Substitutions in an antibody Fv against restriction endonuclease subunit S

The target is bacterial restriction endonuclease subunit S: MSFNWPEFSIDELKAPTKGAIAMGPFGSRIKAENFVDSGVPVLKGGNLHGAYINDSDCDFLTEEKAEELKSSVVYEGDIVITHRGTIGQVSIVSDESKYPRYVVSQSQLKISLDKTKVNPYYVNYYLRSRLGQYQLLSFASQVGVPAIAKASTSVKQIRVPCPPLSEL

The starting heavy (HC) and light (LC) chains, each numbered sequentially: VH: QVQLKESGPDLVQPSQTLSLTCTVSGFSLTGYEDHWVRQPPGKGLEWVGTLFSEGDTDYNSALKSRLSISRDTSKNQVFLKLSSLETEDTAMYYCTRFVLGKLKPSYTIYWGQGTSVTVSS VL: DIQMTQTTSSLSASLGDRVTFSCRASQDIMAEVNWYQQKPDGTVKLLIFYANNLASGVPSRFSGSGSGTDYSLTIANLEQEDFATYFCQQDLIDSSTFGSGTKLEIK

Predicted starting complex, target first:
Amino acid sequence: MSFNWPEFSIDELKAPTKGAIAMGPFGSRIKAENFVDSGVPVLKGGNLHGAYINDSDCDFLTEEKAEELKSSVVYEGDIVITHRGTIGQVSIVSDESKYPRYVVSQSQLKISLDKTKVNPYYVNYYLRSRLGQYQLLSFASQVGVPAIAKASTSVKQIRVPCPPLSEL
Amino acid sequence: QVQLKESGPDLVQPSQTLSLTCTVSGFSLTGYEDHWVRQPPGKGLEWVGTLFSEGDTDYNSALKSRLSISRDTSKNQVFLKLSSLETEDTAMYYCTRFVLGKLKPSYTIYWGQGTSVTVSS
Amino acid sequence: DIQMTQTTSSLSASLGDRVTFSCRASQDIMAEVNWYQQKPDGTVKLLIFYANNLASGVPSRFSGSGSGTDYSLTIANLEQEDFATYFCQQDLIDSSTFGSGTKLEIK
């Protein structure tokens, strides 16, 4: 069923900051010695099974490494998707999250939205819906593992029907 | 059909600023990126930088301190500014536009014909 | 940055031949590789995107393959217009890089 609300692309709804849409760091930027027992948690595919991130069992990076990777850092209200492997995963960093920030891994992509334009929880819900998933997975390809080709650019094209007056 | 044409001076002096314009004609869609690529004489292609549709940029680390890429959407133009020119900046400069297709993973990258720039005292 | 290596700078071949170009990435680029043809007059066009997808208008005698760090472009039944220089490009991260190119020359 199509929505009667005006539609906006993710490109139009993203935060006005540089790197609002960004993939996790390239694998060579994180080495085994950068993992520590406590620090800045890492979000991987295993953390993205539900609508909200699951941070009960995370690997951690040093504070110094997380600062080097600041373009891949997510905060409350940011949406995280998987662009390689289990494509279709979409989870939001909620106000119930245990940590103030997370680093997304190489197979993940962050979406930071402009909260003056849209409720991020609504966009998270929409991207998990049948119509949102259809758009997200329309760019899927498989050379080896399933993947969204040109993930950052493809995600920007997704159109979201946005109620002008409703938070939900 | 999208077409790109680079224009600007063909001869500039060291320490000056190179200013190039890429004029884009034809249909443009959301989900596109504009790039500058250069090729020094007798050498391969070197990525210079990217300007995303939302205005964000990413620059070749070797050029980043001297490089600015911007756009005038009303004129369908993309600009390259490279300051503190060196003779090693002599190259053919190309602009390109990446455009994402509508069905299954498909995309097109349009290339301009290139414009030759010589940096010489 | 990710380095793209094309170790062969030139190849010689005859009309009708089959040739294969190789490209190696310094690390796994997850099939985010494009192949380009540059004609002697400097014109460049996309041949293959995302490792093995044929770009629009490109003849079916062109094909791409590979995964991980190793990728290839193959041209079957070489024609006169195929004598050009071929570049690979990684497109996984924003700071894109090209291989040094392989020139295909007529034998």

All structures and binding outcomes here are computer predictions, not measurements.

1. Q: Should HC glutamate 54 to aspartate go into the affinity-maturation round? A: Yes; predicted binding improves greatly. The starting design has no reliable placement on the target, whereas this candidate docks with HC Asp54, in CDR-H2, forming salt bridges to target Lys14 and Lys156. The shorter acid may position its charge better between these lysines, despite the like charge of target Asp11 nearby. This candidate becomes the parent.

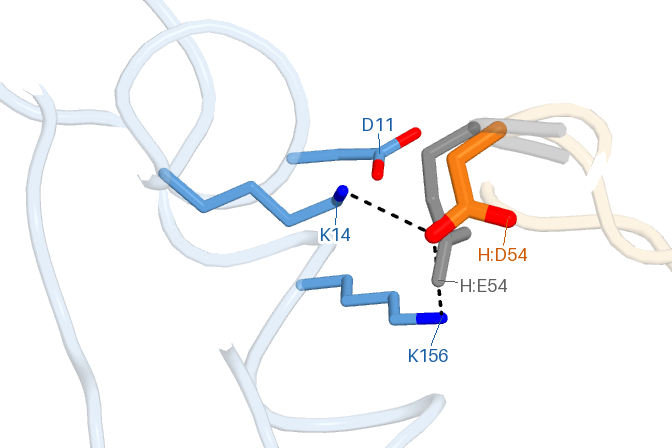
HC glutamate 54 (gray) to aspartate (orange), with target Asp11, Lys14 and Lys156 (blue). Each close-up shows one of several predicted models, with close polar atoms joined by dashes; only those that persist from model to model count as bonds in the text.

2. Q: Claim: HC leucine 29 to histidine with HC glycine 31 to asparagine binds better than the parent. Agree or disagree? A: Agree; it is predicted to bind better. In CDR-H1, neither residue at HC position 29 keeps contact with the target. HC Gly31 donates or accepts a backbone hydrogen bond with target Gln157, while HC Asn31 only grazes target Asp11 and Gln157. These contacts do not explain the gain, and neither substitution can be credited alone. Both carry forward.

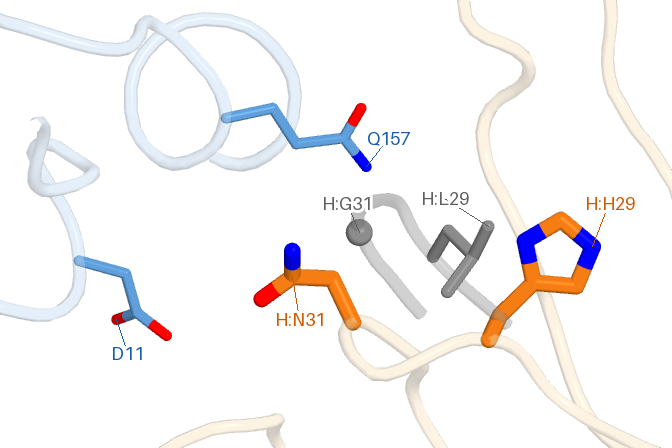
HC leucine 29 to histidine and glycine 31 to asparagine, with target Asp11 and Gln157.

3. Q: What's the verdict on HC asparagine 31 to threonine with HC aspartate 54 to tryptophan? A: Unfavourable, with much weaker predicted binding. No dependable pose remains. HC Asn31 has little contact to lose, but HC Asp54 pairs with target Lys14, which a bulky, uncharged tryptophan cannot do through a salt bridge. That is the likelier cause, though it is not isolated. The parent stays.

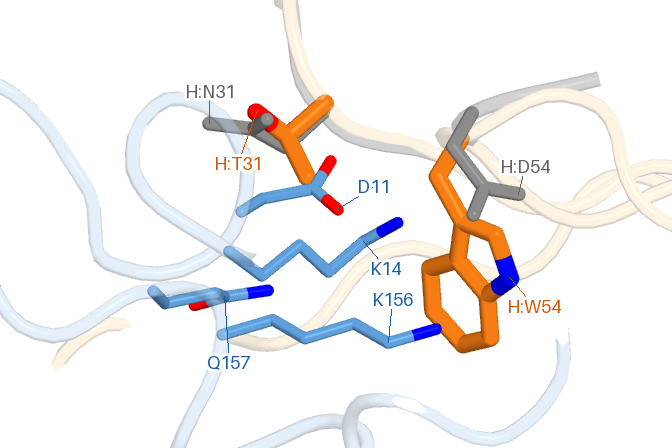
HC asparagine 31 to threonine and aspartate 54 to tryptophan, laid onto the parent's pose, with target Asp11, Lys14, Lys156 and Gln157.

4. Q: Should LC tyrosine 50 to alanine and LC leucine 92 to aspartate go forward? A: No; they severely undermine modelled binding. In the parent, LC Tyr50 in CDR-L2 lies against target Ser141, Val143 and Ala149, and LC Leu92 in CDR-L3 rests on target Phe26. Alanine removes the broad ring, while aspartate offers a charge to a hydrophobic neighbour. Either could explain why the candidate fails to dock convincingly.

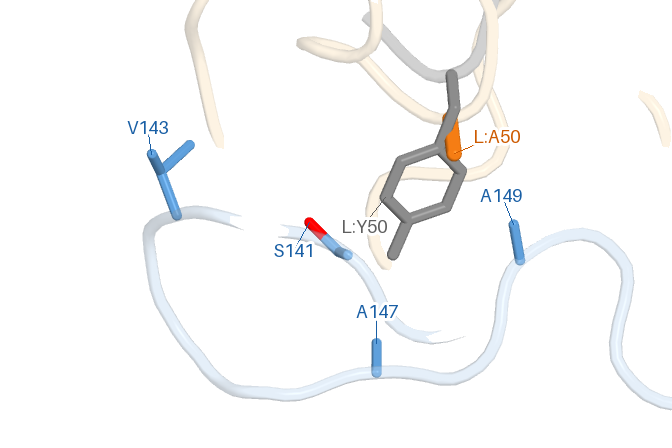
LC tyrosine 50 to alanine, with target Ser141, Val143, Ala147 and Ala149.

5. Q: Claim: HC tyrosine 107 to valine with LC leucine 92 to arginine beats the parent. Agree or disagree? A: Disagree; computed binding is far worse. The parent's HC Tyr107, in CDR-H3, leans on target Lys150, and valine may be too short to do so. Arginine again replaces the nonpolar partner of target Phe26 with a charge. Placement becomes uncertain with either charge at LC position 92, although each comes with another substitution.

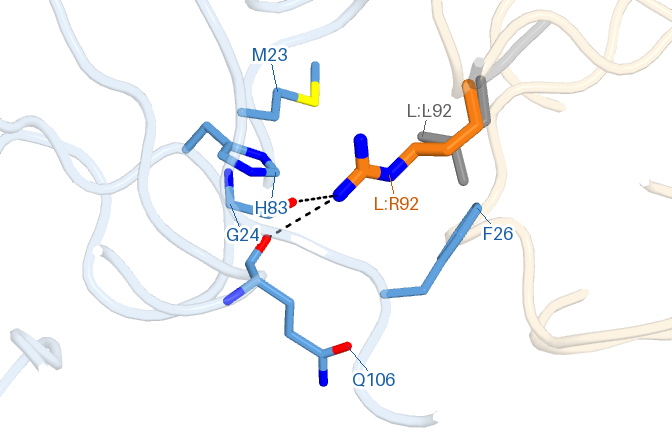
LC leucine 92 to arginine, with target Met23, Phe26, His83 and Gln106.

6. Q: What's the verdict on HC phenylalanine 98 to aspartate with LC methionine 30 to glutamine? A: Unfavourable; predicted binding falls sharply. In the parent, HC Phe98 in CDR-H3 presses against target Lys150, and LC Met30 in CDR-L1 nestles among target Phe26, Arg84 and Gln106. The candidate has no clear binding mode. Aspartate could in principle pair with lysine, but nonpolar packing at one or both sites appears to matter more.

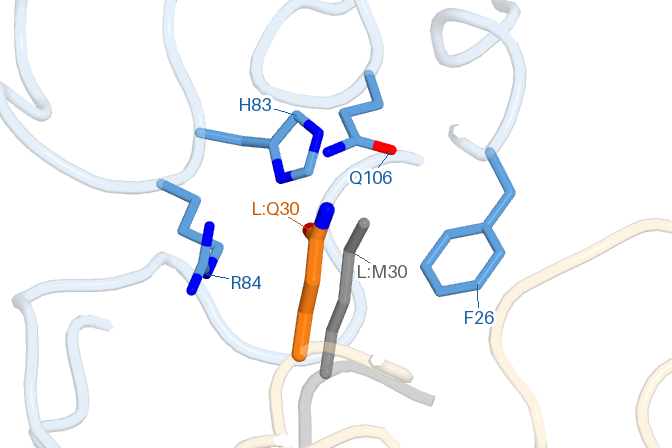
LC methionine 30 to glutamine, with target Phe26, His83, Arg84 and Gln106.

7. Q: Should HC asparagine 31 to glycine and HC aspartate 56 to glycine enter the maturation round? A: No; binding is expected to be far weaker. The pose becomes unreliable. Glycine at HC position 31 is compatible with docking in candidate 1, so suspicion falls on HC Asp56, in CDR-H2. Replacing it removes a salt bridge to target Lys18 and may also loosen the loop.

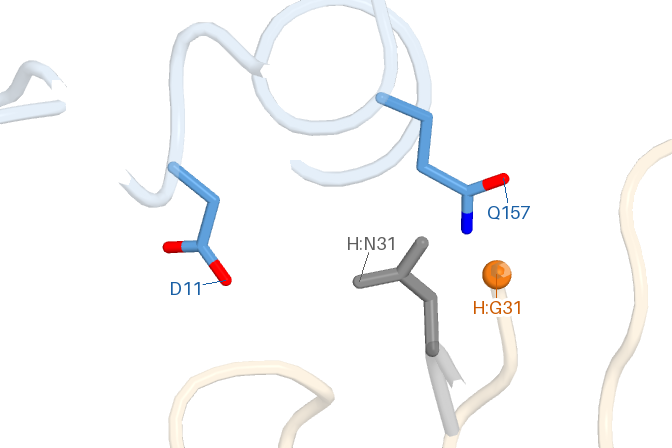
HC asparagine 31 to glycine, with target Asp11 and Gln157.

8. Q: Claim: LC methionine 30 to glycine makes a better binder than the parent. Agree or disagree? A: Disagree; it is predicted to bind far worse. This substitution alone costs the design its defined pose. Glycine has no side chain to lay against target Phe26, Arg84 and Gln106, suggesting that methionine's long, flexible, nonpolar chain is an anchor.

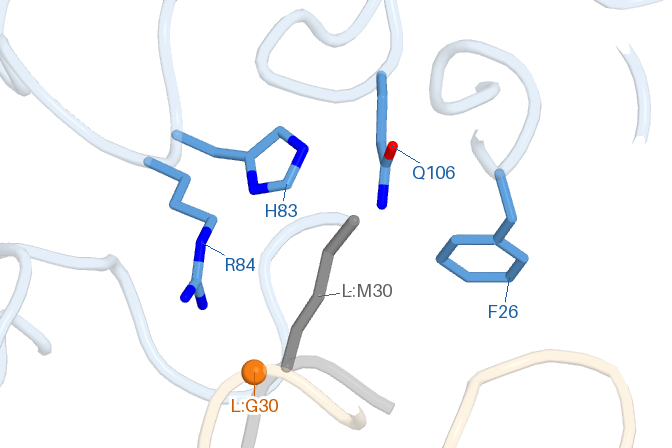
LC methionine 30 to glycine, with target Phe26, His83, Arg84 and Gln106.

9. Q: What's the verdict on LC glutamate 32 to aspartate? A: Unfavourable, with a large drop in modelled binding. LC Glu32, in CDR-L1, hydrogen-bonds to the backbone of target Lys150, and the candidate cannot be placed with confidence. Aspartate keeps the charge but is one methylene shorter, so reach probably matters: a backbone partner cannot easily move to close the gap.

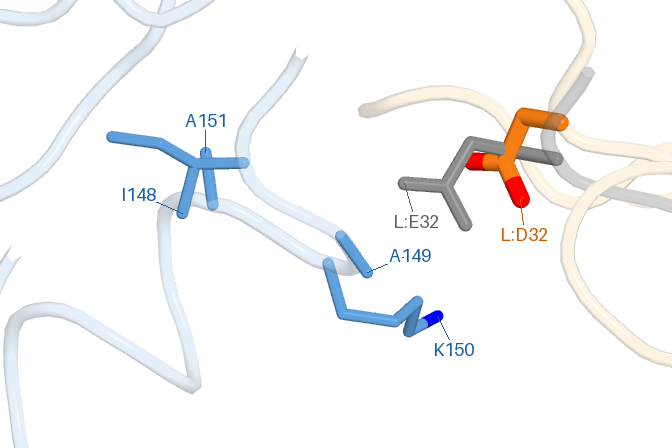
LC glutamate 32 to aspartate, with target Ile148, Ala149, Lys150 and Ala151.

10. Q: Should LC methionine 30 to glutamine and LC glutamate 32 to proline be adopted? A: No; predicted binding is much poorer. No trustworthy pose emerges. Glutamine makes the partner of target Phe26 more polar, while proline cannot reproduce the side-chain hydrogen bond to target Lys150 and may distort CDR-L1. Their shares of the loss cannot be separated.

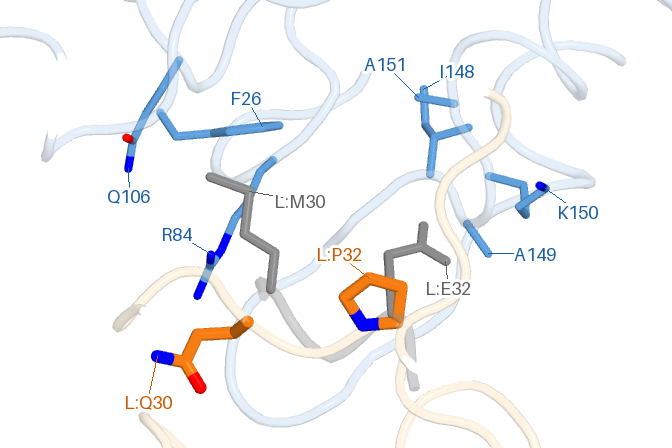
LC methionine 30 to glutamine and glutamate 32 to proline, laid onto the parent's pose, with target Phe26, Arg84, Gln106 and Lys150.

11. Q: Claim: HC leucine 100 to serine improves on the parent. Agree or disagree? A: Disagree; computed binding is worse. HC Leu100, in CDR-H3, fits against target Phe139, Thr153, Ser154 and Gln157, whereas serine merely brushes Phe139 and Gln157. A small polar residue probably covers the aromatic ring poorly. Elsewhere, LC Asp28 loses its salt bridge to target Arg84. Candidate 2 remains the parent.

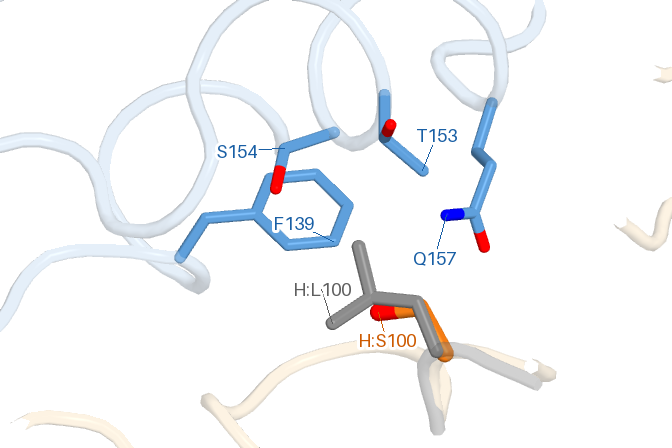
HC leucine 100 to serine, with target Phe139, Thr153, Ser154 and Gln157.

12. Q: What's the verdict on HC leucine 100 to isoleucine with HC proline 105 to leucine? A: Favourable: predicted binding improves. HC Ile100 keeps only target Phe139 among the old contacts. HC Pro105, also in CDR-H3, has no lasting contact, but HC Leu105 sits against target Phe139 and Ala149 and forms a backbone-to-backbone hydrogen bond with target Ser138. Leucine may help through its nonpolar bulk and the backbone NH that proline lacks, though neither substitution is tested alone. Elsewhere, HC Asn31 settles against target Gln157 and LC Asn53 hydrogen-bonds to target Ser141, while the bridge from LC Asp28 to target Arg84 disappears. This is the new parent.

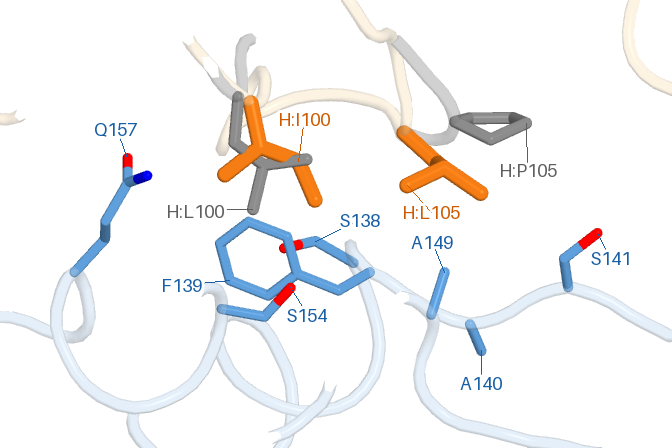
HC leucine 100 to isoleucine and proline 105 to leucine, with target Ser138, Phe139, Ala149 and Gln157.

13. Q: Should LC tyrosine 50 to serine go into the maturation round? A: No; it greatly weakens predicted binding. Serine only skims target Ser141, Val143 and Ala149, so a hydroxyl apparently cannot stand in for the ring, consistent with candidate 4. LC Asn53 also loses its hydrogen bond to target Ser141, and LC Gln27 replaces LC Met30 against target Phe26.

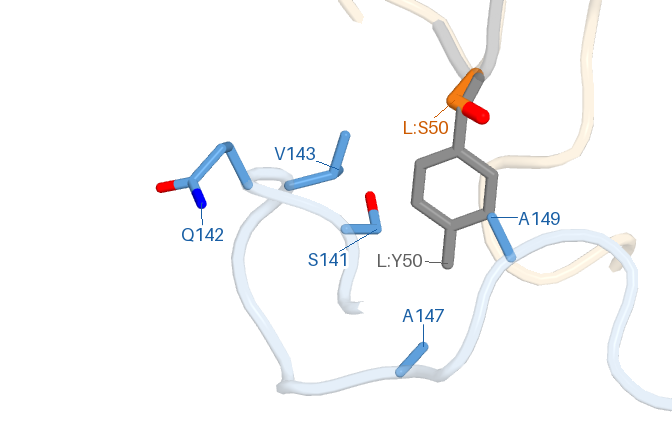
LC tyrosine 50 to serine, with target Ser141, Val143 and Ala149.

14. Q: Claim: HC glycine 101 to arginine with LC serine 95 to proline outperforms the parent. Agree or disagree? A: Disagree; it is expected to bind worse. HC Gly101 in CDR-H3 lightly touches target Phe139, and arginine finds no stable partner. LC position 95, in CDR-L3, has none before or after. The hydrogen bond from LC Asn53 to target Ser141 is lost. Direct contacts explain little, and altered loop shape is one possibility. Neither substitution is kept.

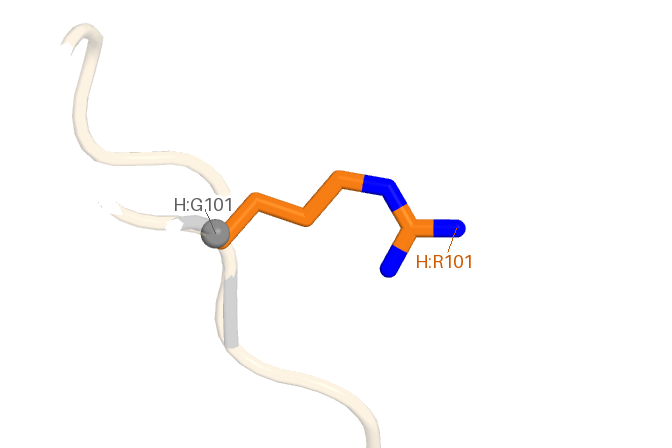
HC glycine 101 to arginine, with no target residue close enough to draw.

The best design is candidate 12, which carries HC His29, Asn31, Asp54, Ile100 and Leu105. It has a confidently modelled interface and is predicted to bind far better than the start: VH: QVQLKESGPDLVQPSQTLSLTCTVSGFSHTNYEDHWVRQPPGKGLEWVGTLFSDGDTDYNSALKSRLSISRDTSKNQVFLKLSSLETEDTAMYYCTRFVIGKLKLSYTIYWGQGTSVTVSS VL: DIQMTQTTSSLSASLGDRVTFSCRASQDIMAEVNWYQQKPDGTVKLLIFYANNLASGVPSRFSGSGSGTDYSLTIANLEQEDFATYFCQQDLIDSSTFGSGTKLEIK

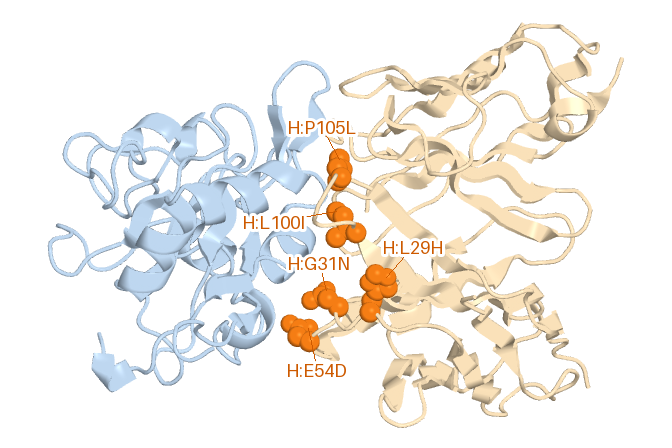
The final complex, with the target pale blue, the binder pale orange and side chains that differ from the start as orange spheres.

The predictions favour acids in CDR-H2, with HC Asp54 facing target Lys14 and HC Asp56 facing target Lys18. Target Lys150 is held by aromatic HC Phe98 and Tyr107, a salt bridge from LC Asp91, and a hydrogen bond to its backbone from LC Glu32. Length matters as well as charge: aspartate is preferred at HC position 54, but glutamate at LC position 32.

They also favour substantial hydrophobic or aromatic side chains: HC Ile100 and Leu105 on target Phe139, LC Met30 and Leu92 on target Phe26, and LC Tyr50 across target Ser141, Val143 and Ala149. Single substitutions argue against small residues at LC positions 30 and 50 and HC position 100. Paired substitutions argue, less firmly, against charging LC position 92, removing the CDR-H2 acids or replacing the aromatics around target Lys150.